Target: PEP-CTERM protein-sorting domain-containing protein, from Nostocales.

Target sequence: MMLHSLRMWIVPLVLTSVSLCSNVSRATAKTIYPFIGNYRTTVNITPISGNVSQVFEVGLSDDAPYDLGLYKGLTYSVIDNKGNLTFNNNPEVFGVQGFPLGYIVFGDGDNKLFGTSDASASVNFDNLTAKGSGIVNITGGKGIFKNGISTLLFSEEDIVNLGSTTTLNGLALVSGSIEVPQEVPEPTTIMGAVVAFGGLAVGSFAKRKRTARKQH

Starting minibinder sequence: MSIYTPKEARLLMMMMFARADMDHLRRKIARMEADGSADPAKLERARANLAEAEQIFDENSEEFDRLRRA

A model of the two together, with the target as the first chain:
């Protein structure tokens, strides 16, 4: 009925850049990459057991820097009788065994960030909206973000679409900075991608030692 | 209660992640091709990344279909 896209302009604390990394020339030799991205989101919710669901989200941004205009993530949720959602990337926390650990990836090419999310949200069933916030823990990356570490702030506002499946569409703001220790970037993106994926839960796919049967 | 086994759920997860990459990369490549000033090296890397995502999707989809047929 009422499909208003909420504008993120109401986020008054765009801590752009107040950046405090200026002039830090330490023996640690770290690089700080400021990050702010507004993403249009699509969320697909798949019930798996009781009140536990698998949650898959894609975000697309025209303003995220460093070629990080795509993110995709999988996590698990429980919902209570009041519409409060709790999330965890480990489904065993919610009593579900054997399902894959969730994770989040930013980027579609040379630069990537890898991590997990920790968030909570609430659904307002009177107007079919959802509001969530939390953090993204960055534990690694690719390209300029090799060995990158961060805790990014995350907030999201969505419209809930009920039907044969539940989907959400909305806007998310992701902000903070990424700290990269002084390391040489990977020499090639393809090699770096394989090595970097070895550190992720899904890296088993790349570790399959994919035979070079290119172009099947 | 789940309609998928753990292995099937992992395959579906891999397919969903690869599909997101494919859809985004196809749009990105189309924009670069329409913009006559796109860096050829970036375009070729985007095409290689798309091919990799397509292969991941196809491999996991084939295995998923095999399991569902059994």
């Amino acid at each position: 009925m009422m499909l208003h896209s909420l504008r993120m302009w109401i986020v008054p604390l765009v801590l752009t850049s107040v950046s405090l990394c200026s002039n830090v020339s330490r023996a640690t030799a770290k690089t700080i990459y400021p990050f702010i991205g507004n993403y249009r989101t699509t969320v697909n919710i798949t019930p798996i057991s009781g009140n536990v669901s698998q949650v898959f989200e894609v975000g697309l941004s025209d303003d995220a820097p460093y070629d990080l205009g795509l993110y995709k993530g999988l996590t698990y949720s429980v919902i209570d009788n009041k519409g409060n959602l709790t999330f965890n990337n480990n489904p065993e926390v919610f009593g579900v065994q054997g399902f894959p650990l969730g994770y989040i990836v930013f980027g579609d090419g040379d630069n990537k960030l890898f991590g997990t999310s920790d968030a909570s949200a609430s659904v307002n069933f009177d107007n079919l909206t959802a509001k969530g916030s939390g953090i993204v823990n960055i534990t690694g990356g690719k390209g300029i973000f090799k060995n990158g570490i961060s805790t990014l702030l995350f907030s999201e506002e969505d419209i809930v679409n009920l039907g044969s499946t539940t989907t959400l569409n909305g806007l998310a703001l992701v902000s903070g900075s990424i700290e990269v220790p002084q390391e040489v970037p990977e020499p090639t993106t393809i090699m770096g991608a394989v090595v970097a994926f070895g550190g992720l839960a899904v890296g088993s796919f790349a570790k399959r030692k994919r035979t070079a049967r290119k172009q099947h | 209660m789940s309609i998928y086994t753990p292995k099937e759920a992992r395959l579906l997860m891999m397919m969903m992640f690869a599909r997101a990459d494919m859809d985004h990369l196809r749009r990105k490549i189309a924009r670069m091709e329409a913009d006559g000033s796109a860096d050829p090296a970036k375009l070729e890397r985007a095409r290689a990344n798309l091919a990799e995502a397509e292969q991941i999707f196809d491999e996991n989809s084939e295995e998923f279909d095999r399991l569902r047929r059994a």

All structures and binding effects described here were predicted by computation; none were measured.

## Mutant 1: R10Q and D65E

Together, R10Q and D65E were predicted to be advantageous over the starting design. Binder Arg10, in helix 1, only grazed target Pro100, and glutamine did the same. Position 65, in helix 2, had no lasting target contact as either aspartate or glutamate. The pair removed a positive charge, but the contacts did not explain the gain. Both substitutions were carried forward into the current lead.

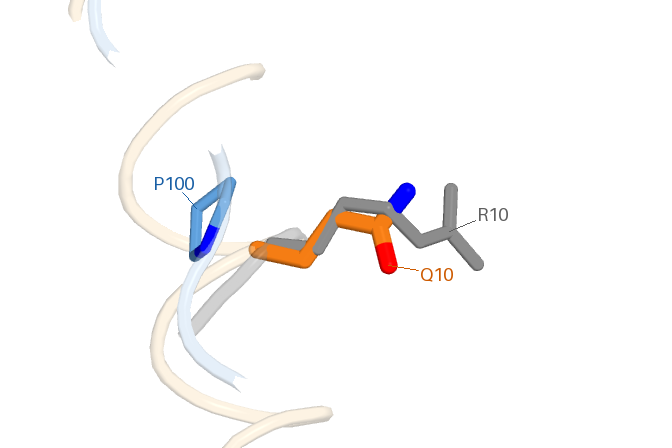
R10Q beside target Pro100, with the old side chain in gray, the new one in orange and the target residue in blue. These views use one predicted model apiece and draw its polar contacts as dashes; the text follows the consensus of the predictions, so the two can differ.

## Mutant 2: D21S

D21S was predicted to be strongly damaging. In the current lead, Asp21 of helix 1 formed a salt bridge with target Lys72 and lay against target Asp108. With serine there, the binder could not be placed reliably on the target. Serine is shorter and uncharged, so loss of the ion pair was the likely cause. Asp21 stayed.

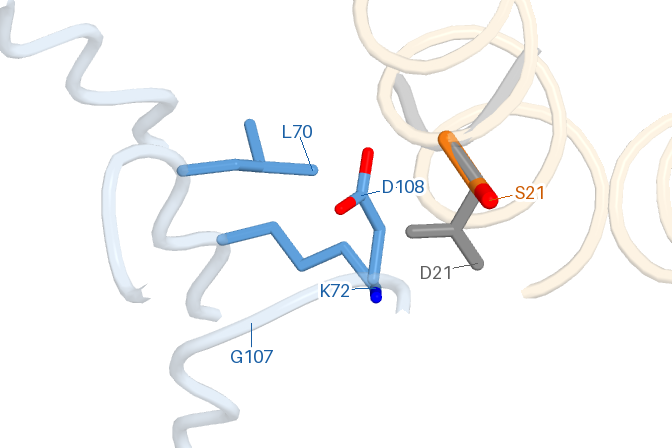
D21S overlaid on the current lead's pose, with target Leu70, Lys72, Gly107 and Asp108.

## Mutant 3: S37D

The prediction for S37D was advantageous. This position, in a loop of the binder, made no persistent contact with the target before or after. Aspartate might have influenced the loop's conformation or the binder's overall electrostatics, but the interface offered no direct explanation. Asp37 became part of the current lead.

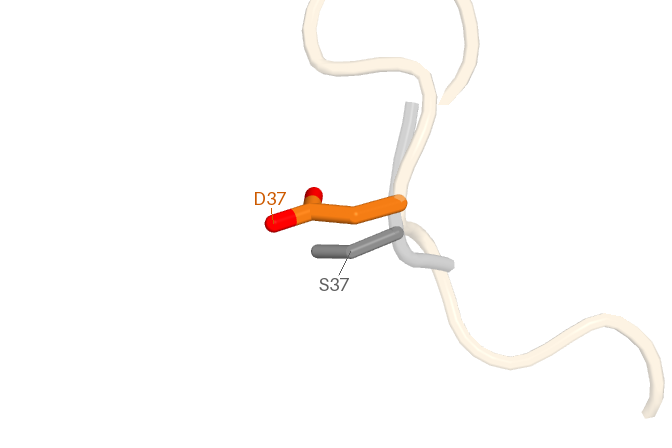
S37D, with no target residue near enough to be drawn.

## Mutant 4: P6Y and L25K

Combining P6Y with L25K was predicted to be severely damaging. Binder Pro6, early in helix 1, had rested on target loop residues Gly98 and Phe99, while Leu25, farther along the helix, had met target Asp108. The mutant gave no trustworthy complex. Tyrosine may have been too bulky for the loop, or lysine may have disturbed the packing of a nonpolar position despite the nearby acid. Their effects could not be separated, and both were dropped.

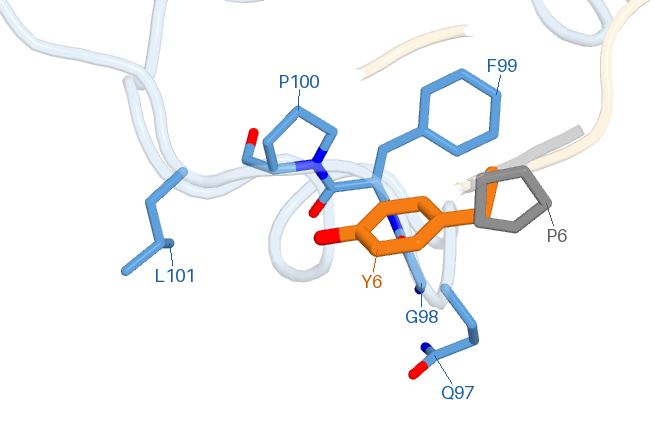
P6Y superimposed on the current lead's pose, beside target Gln97, Gly98, Phe99, Pro100 and Leu101.

## Mutant 5: A20D and R27L

A20D with R27L was also predicted to be highly damaging. In helix 1, binder Ala20 had sat against target Lys72, and binder Arg27 had only brushed target Leu60. No dependable binding arrangement emerged for the mutant. An acid near Lys72 might look attractive, but target Val58 and Leu70 were also close, and a carboxylate may have been poorly suited to those nonpolar surroundings. R27L could have contributed too, and neither substitution was kept.

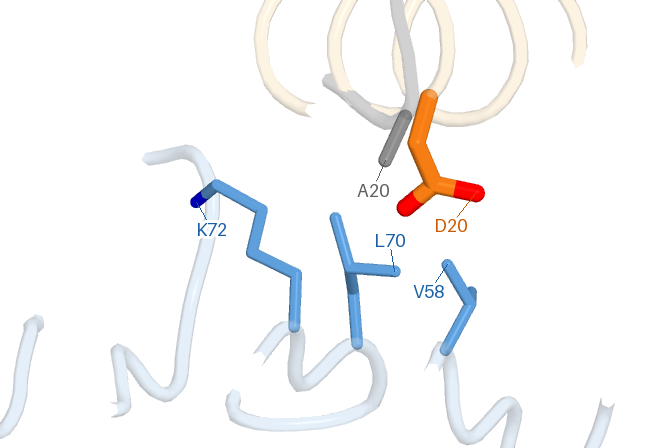
A20D laid onto the current lead's pose, near target Val58, Leu70 and Lys72.

## Mutant 6: M13V

M13V was predicted to be advantageous. Binder Met13, in helix 1, had packed against target Leu74, Pro100 and Tyr103; in this model, valine retained Leu74 and Pro100. The benefit therefore did not seem to come from more extensive contact. A compact hydrophobic side chain may have fitted the patch while giving up less flexibility than methionine. The current lead took on Val13.

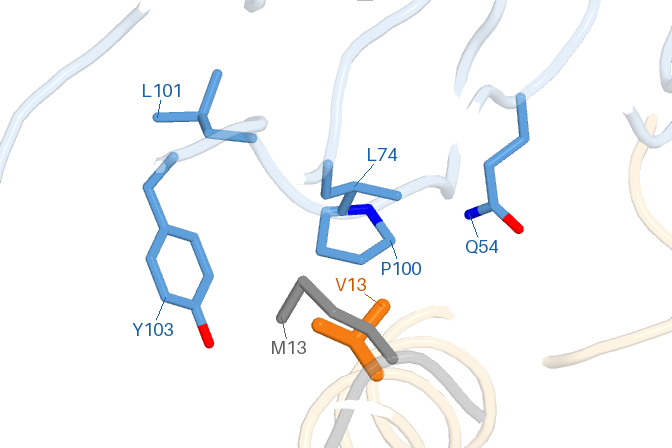
M13V among target Gln54, Leu74, Pro100, Leu101 and Tyr103.

## Mutant 7: V13G and D21Y

Pairing V13G with D21Y had a strongly damaging predicted effect. Binder Val13 had covered target Leu74 and Pro100, and binder Asp21 had paired with target Lys72. The mutant's position on the target was uncertain. Glycine removed a hydrophobic side chain and tends to loosen helices, while tyrosine replaced the acid with a large neutral ring. Either could have accounted for the result, and both were discarded.

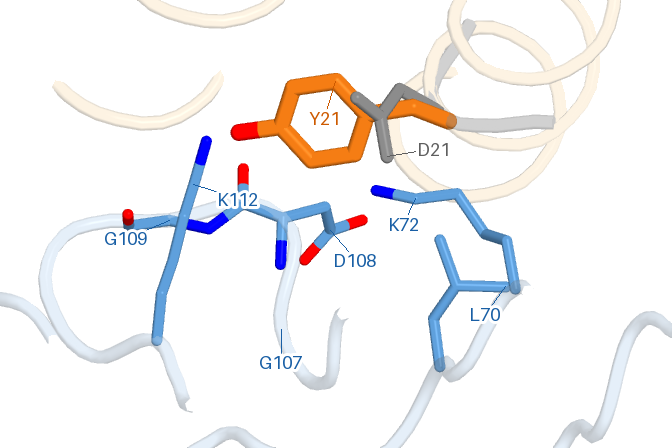
D21Y overlaid on the current lead's pose, with target Leu70, Lys72, Gly107, Asp108, Gly109 and Lys112.

## Mutant 8: A9V and D21K

The mutant carrying A9V and D21K was predicted to be severely damaged in its binding. Binder Ala9, in helix 1, had made only glancing contact with target Gly98 and Pro100, whereas Asp21 had held the salt bridge to target Lys72. No reliable complex was obtained. The charge reversal would have set lysine against lysine, a plausible source of repulsion, although valine's share was unknown. The current lead was unchanged.

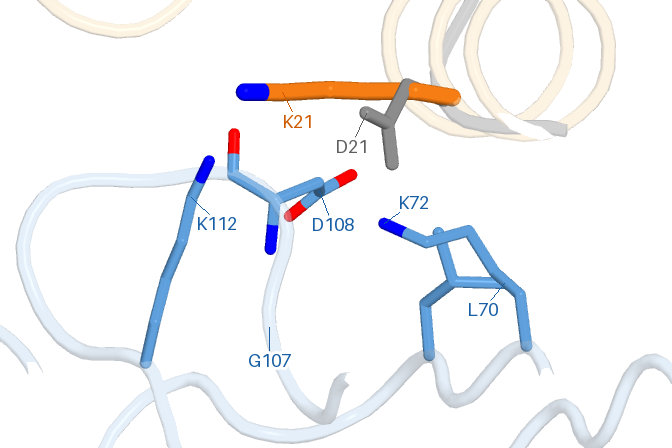
D21K placed on the current lead's pose, near target Leu70, Lys72, Gly107, Asp108 and Lys112.

## Mutant 9: A9L and L25N

A9L and L25N were jointly predicted to be very damaging. Binder Ala9 had skimmed target Gly98 and Pro100, and binder Leu25 had leaned on target Asp108. The new model was too uncertain to supply contacts. Leucine at position 9 might have crowded the target loop, while asparagine at 25 was polar and less favorable for a helix. Neither was tested alone or carried forward.

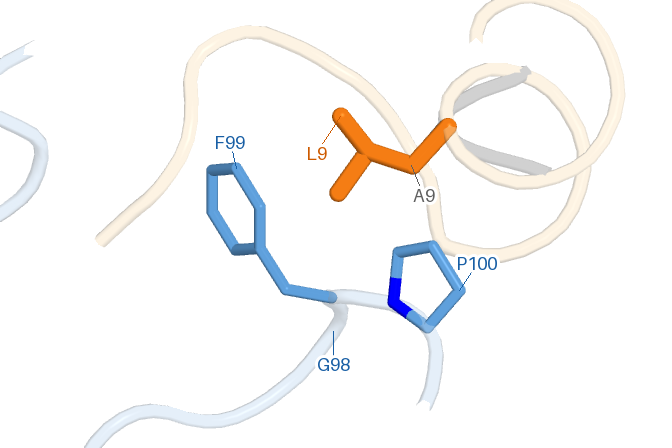
A9L superimposed on the current lead's pose, beside target Gly98, Phe99 and Pro100.

## Mutant 10: R45F

On its own, R45F was predicted to be strongly damaging. Binder Arg45, in helix 2, had formed a salt bridge with target Asp110. Phenylalanine instead lay against target Gly109, and binder Gln10 settled onto target Pro100. This new packing apparently could not replace a charged partner for the acidic loop, so Arg45 remained.

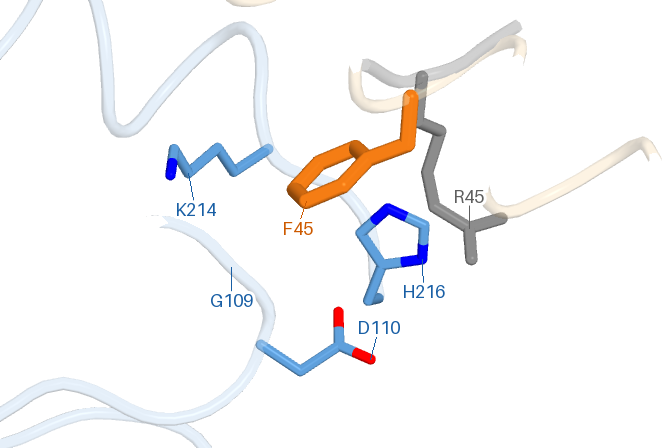
R45F with the previous binder laid onto the new pose, showing target Gly109, Asp110, Lys214 and His216.

## Mutant 11: L25I and A48E

L25I together with A48E was predicted to be advantageous. Binder Ile25 packed against target Asp108 as leucine had, and position 48, in helix 2, had no consistent target contact in either form. Isoleucine preserved the nonpolar character with different branching, and glutamate added a negative charge. The contacts did not reveal which mattered. Both entered the current lead.

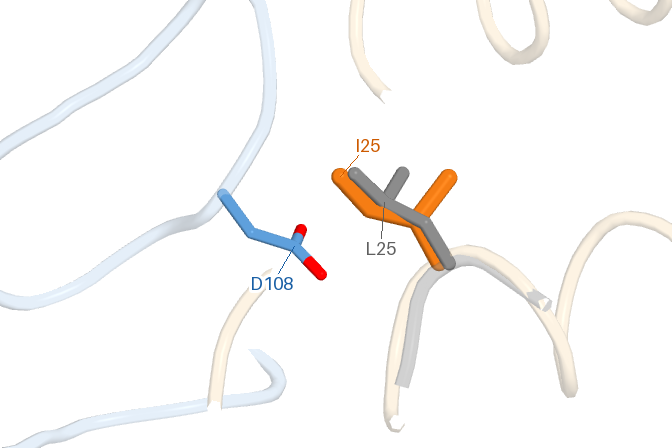
L25I beside target Asp108, with the previous binder laid onto the new pose.

## Mutant 12: D21H and K28N

The predicted effect of D21H with K28N was severely damaging. Binder Asp21 had formed a salt bridge with target Lys72, and Lys28, later in helix 1, had done so with target Asp67 and Asp108. The mutant had no well-defined placement. Largely neutral histidine and uncharged asparagine probably sustained none of these ion pairs, though their separate costs were unknown. Both were rejected.

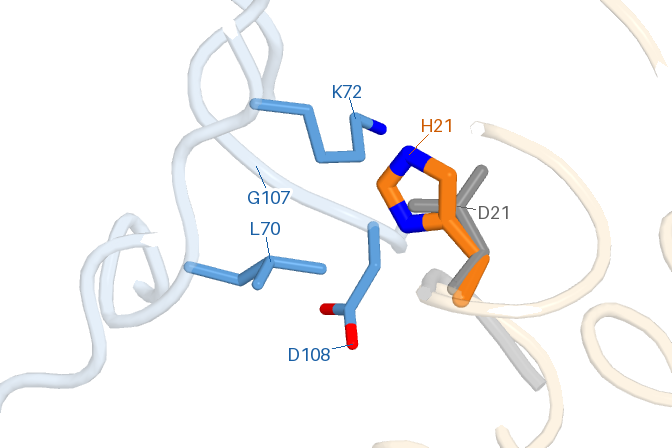
D21H overlaid on the current lead's pose, with target Leu70, Lys72, Gly107 and Asp108.

## Mutant 13: P6L and E59Q

P6L and E59Q were predicted to be tolerated, with essentially no net change. Binder Pro6 had touched target Gly98, whereas leucine reached Phe99 and Pro100. Binder Ala9 and Gln10 also gained packing against target Pro100. Position 59, in helix 2, had no stable target contact either way. The added packing along this loop brought no evident benefit, and the current lead was retained.

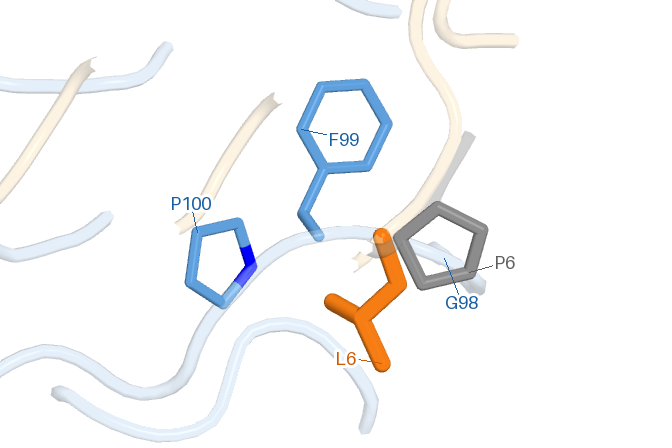
P6L next to target Gly98, Phe99 and Pro100.

## Mutant 14: D21Q

D21Q alone was predicted to be highly damaging. Binder Asp21 had paired with target Lys72 and rested against target Asp108; with glutamine, no convincing complex formed in the model. Glutamine can hydrogen-bond but has no charge. Taken with D21S, this suggested that polarity could not stand in for the carboxylate, and aspartate was kept.

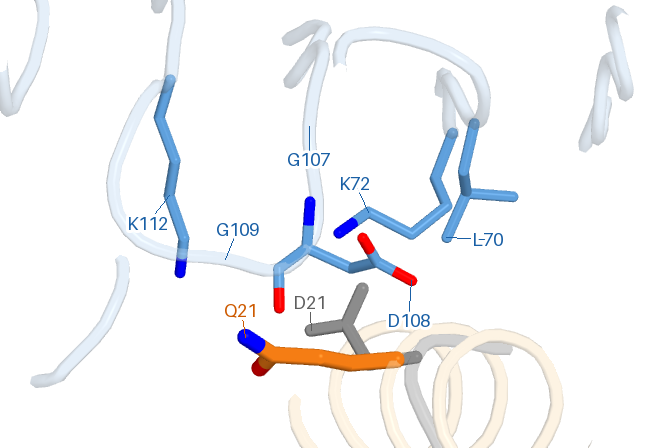
D21Q laid onto the current lead's pose, among target Leu70, Lys72, Gly107, Asp108, Gly109 and Lys112.

## Mutant 15: F17P

F17P was strongly damaging in the prediction. Binder Phe17, in the middle of helix 1, had nestled among target strand residues Phe56, Lys72, Gly73, Leu74, Tyr103 and Val105. Proline kept only Phe56 and Lys72, and the binder shifted. Binder Tyr4 now met target Thr46 and binder Ala20 met target Val58, while binder Asp21 came close to the like charge of target Asp108. Loss of the aromatic ring and distortion of the helix probably both contributed. The substitution was not adopted.

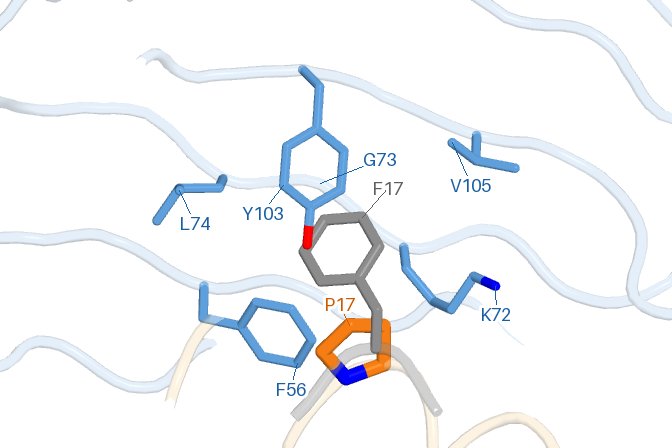
F17P with target Phe56, Lys72, Gly73, Leu74, Tyr103 and Val105.

## The final design and the target's preferences

The best design was mutant 11, which carried R10Q, M13V, L25I, S37D, A48E and D65E and was predicted to be far better than the start.

Final sequence: MSIYTPKEAQLLVMMMFARADMDHIRRKIARMEADGDADPAKLERARENLAEAEQIFDENSEEFERLRRA

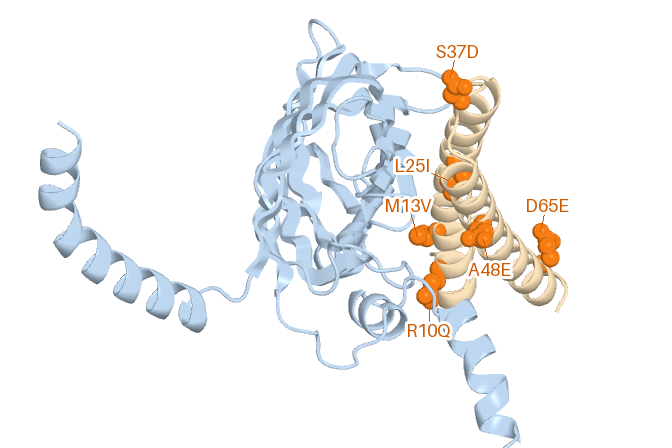
The final complex, with the target in pale blue, the binder in pale orange and side chains that differ from the start as orange spheres.

The predictions favored a helix presenting nonpolar side chains to the target's strands. Aromatic Phe17 sat at the center, with binder Met16 on target Phe56 and small Ala20 against target Lys72. At binder position 13, compact valine was preferred to methionine, and it touched target Leu74, Pro100 and Tyr103 in the final model.

Beside this patch, they favored complementary charges: binder Asp21 for target Lys72, binder Arg45 for target Asp110, and binder Lys28 for target Asp67 and Asp108. Single substitutions supported the first two, while Lys28 was changed only in a pair. Target Asp108 also received a hydrogen bond from binder His24, which was never varied, and packing from nonpolar Ile25.

The clearest things to avoid were neutralizing binder Asp21, trading Arg45 for an aromatic ring and putting proline at 17. Larger residues at 9, glycine at 13, an acid at 20 and polar residues at 25 were suspect, but appeared only in double mutants. The same held for tyrosine at 6, where leucine was tolerated. Added negative charge away from the interface accompanied some of the predicted gains, for reasons the contacts did not show.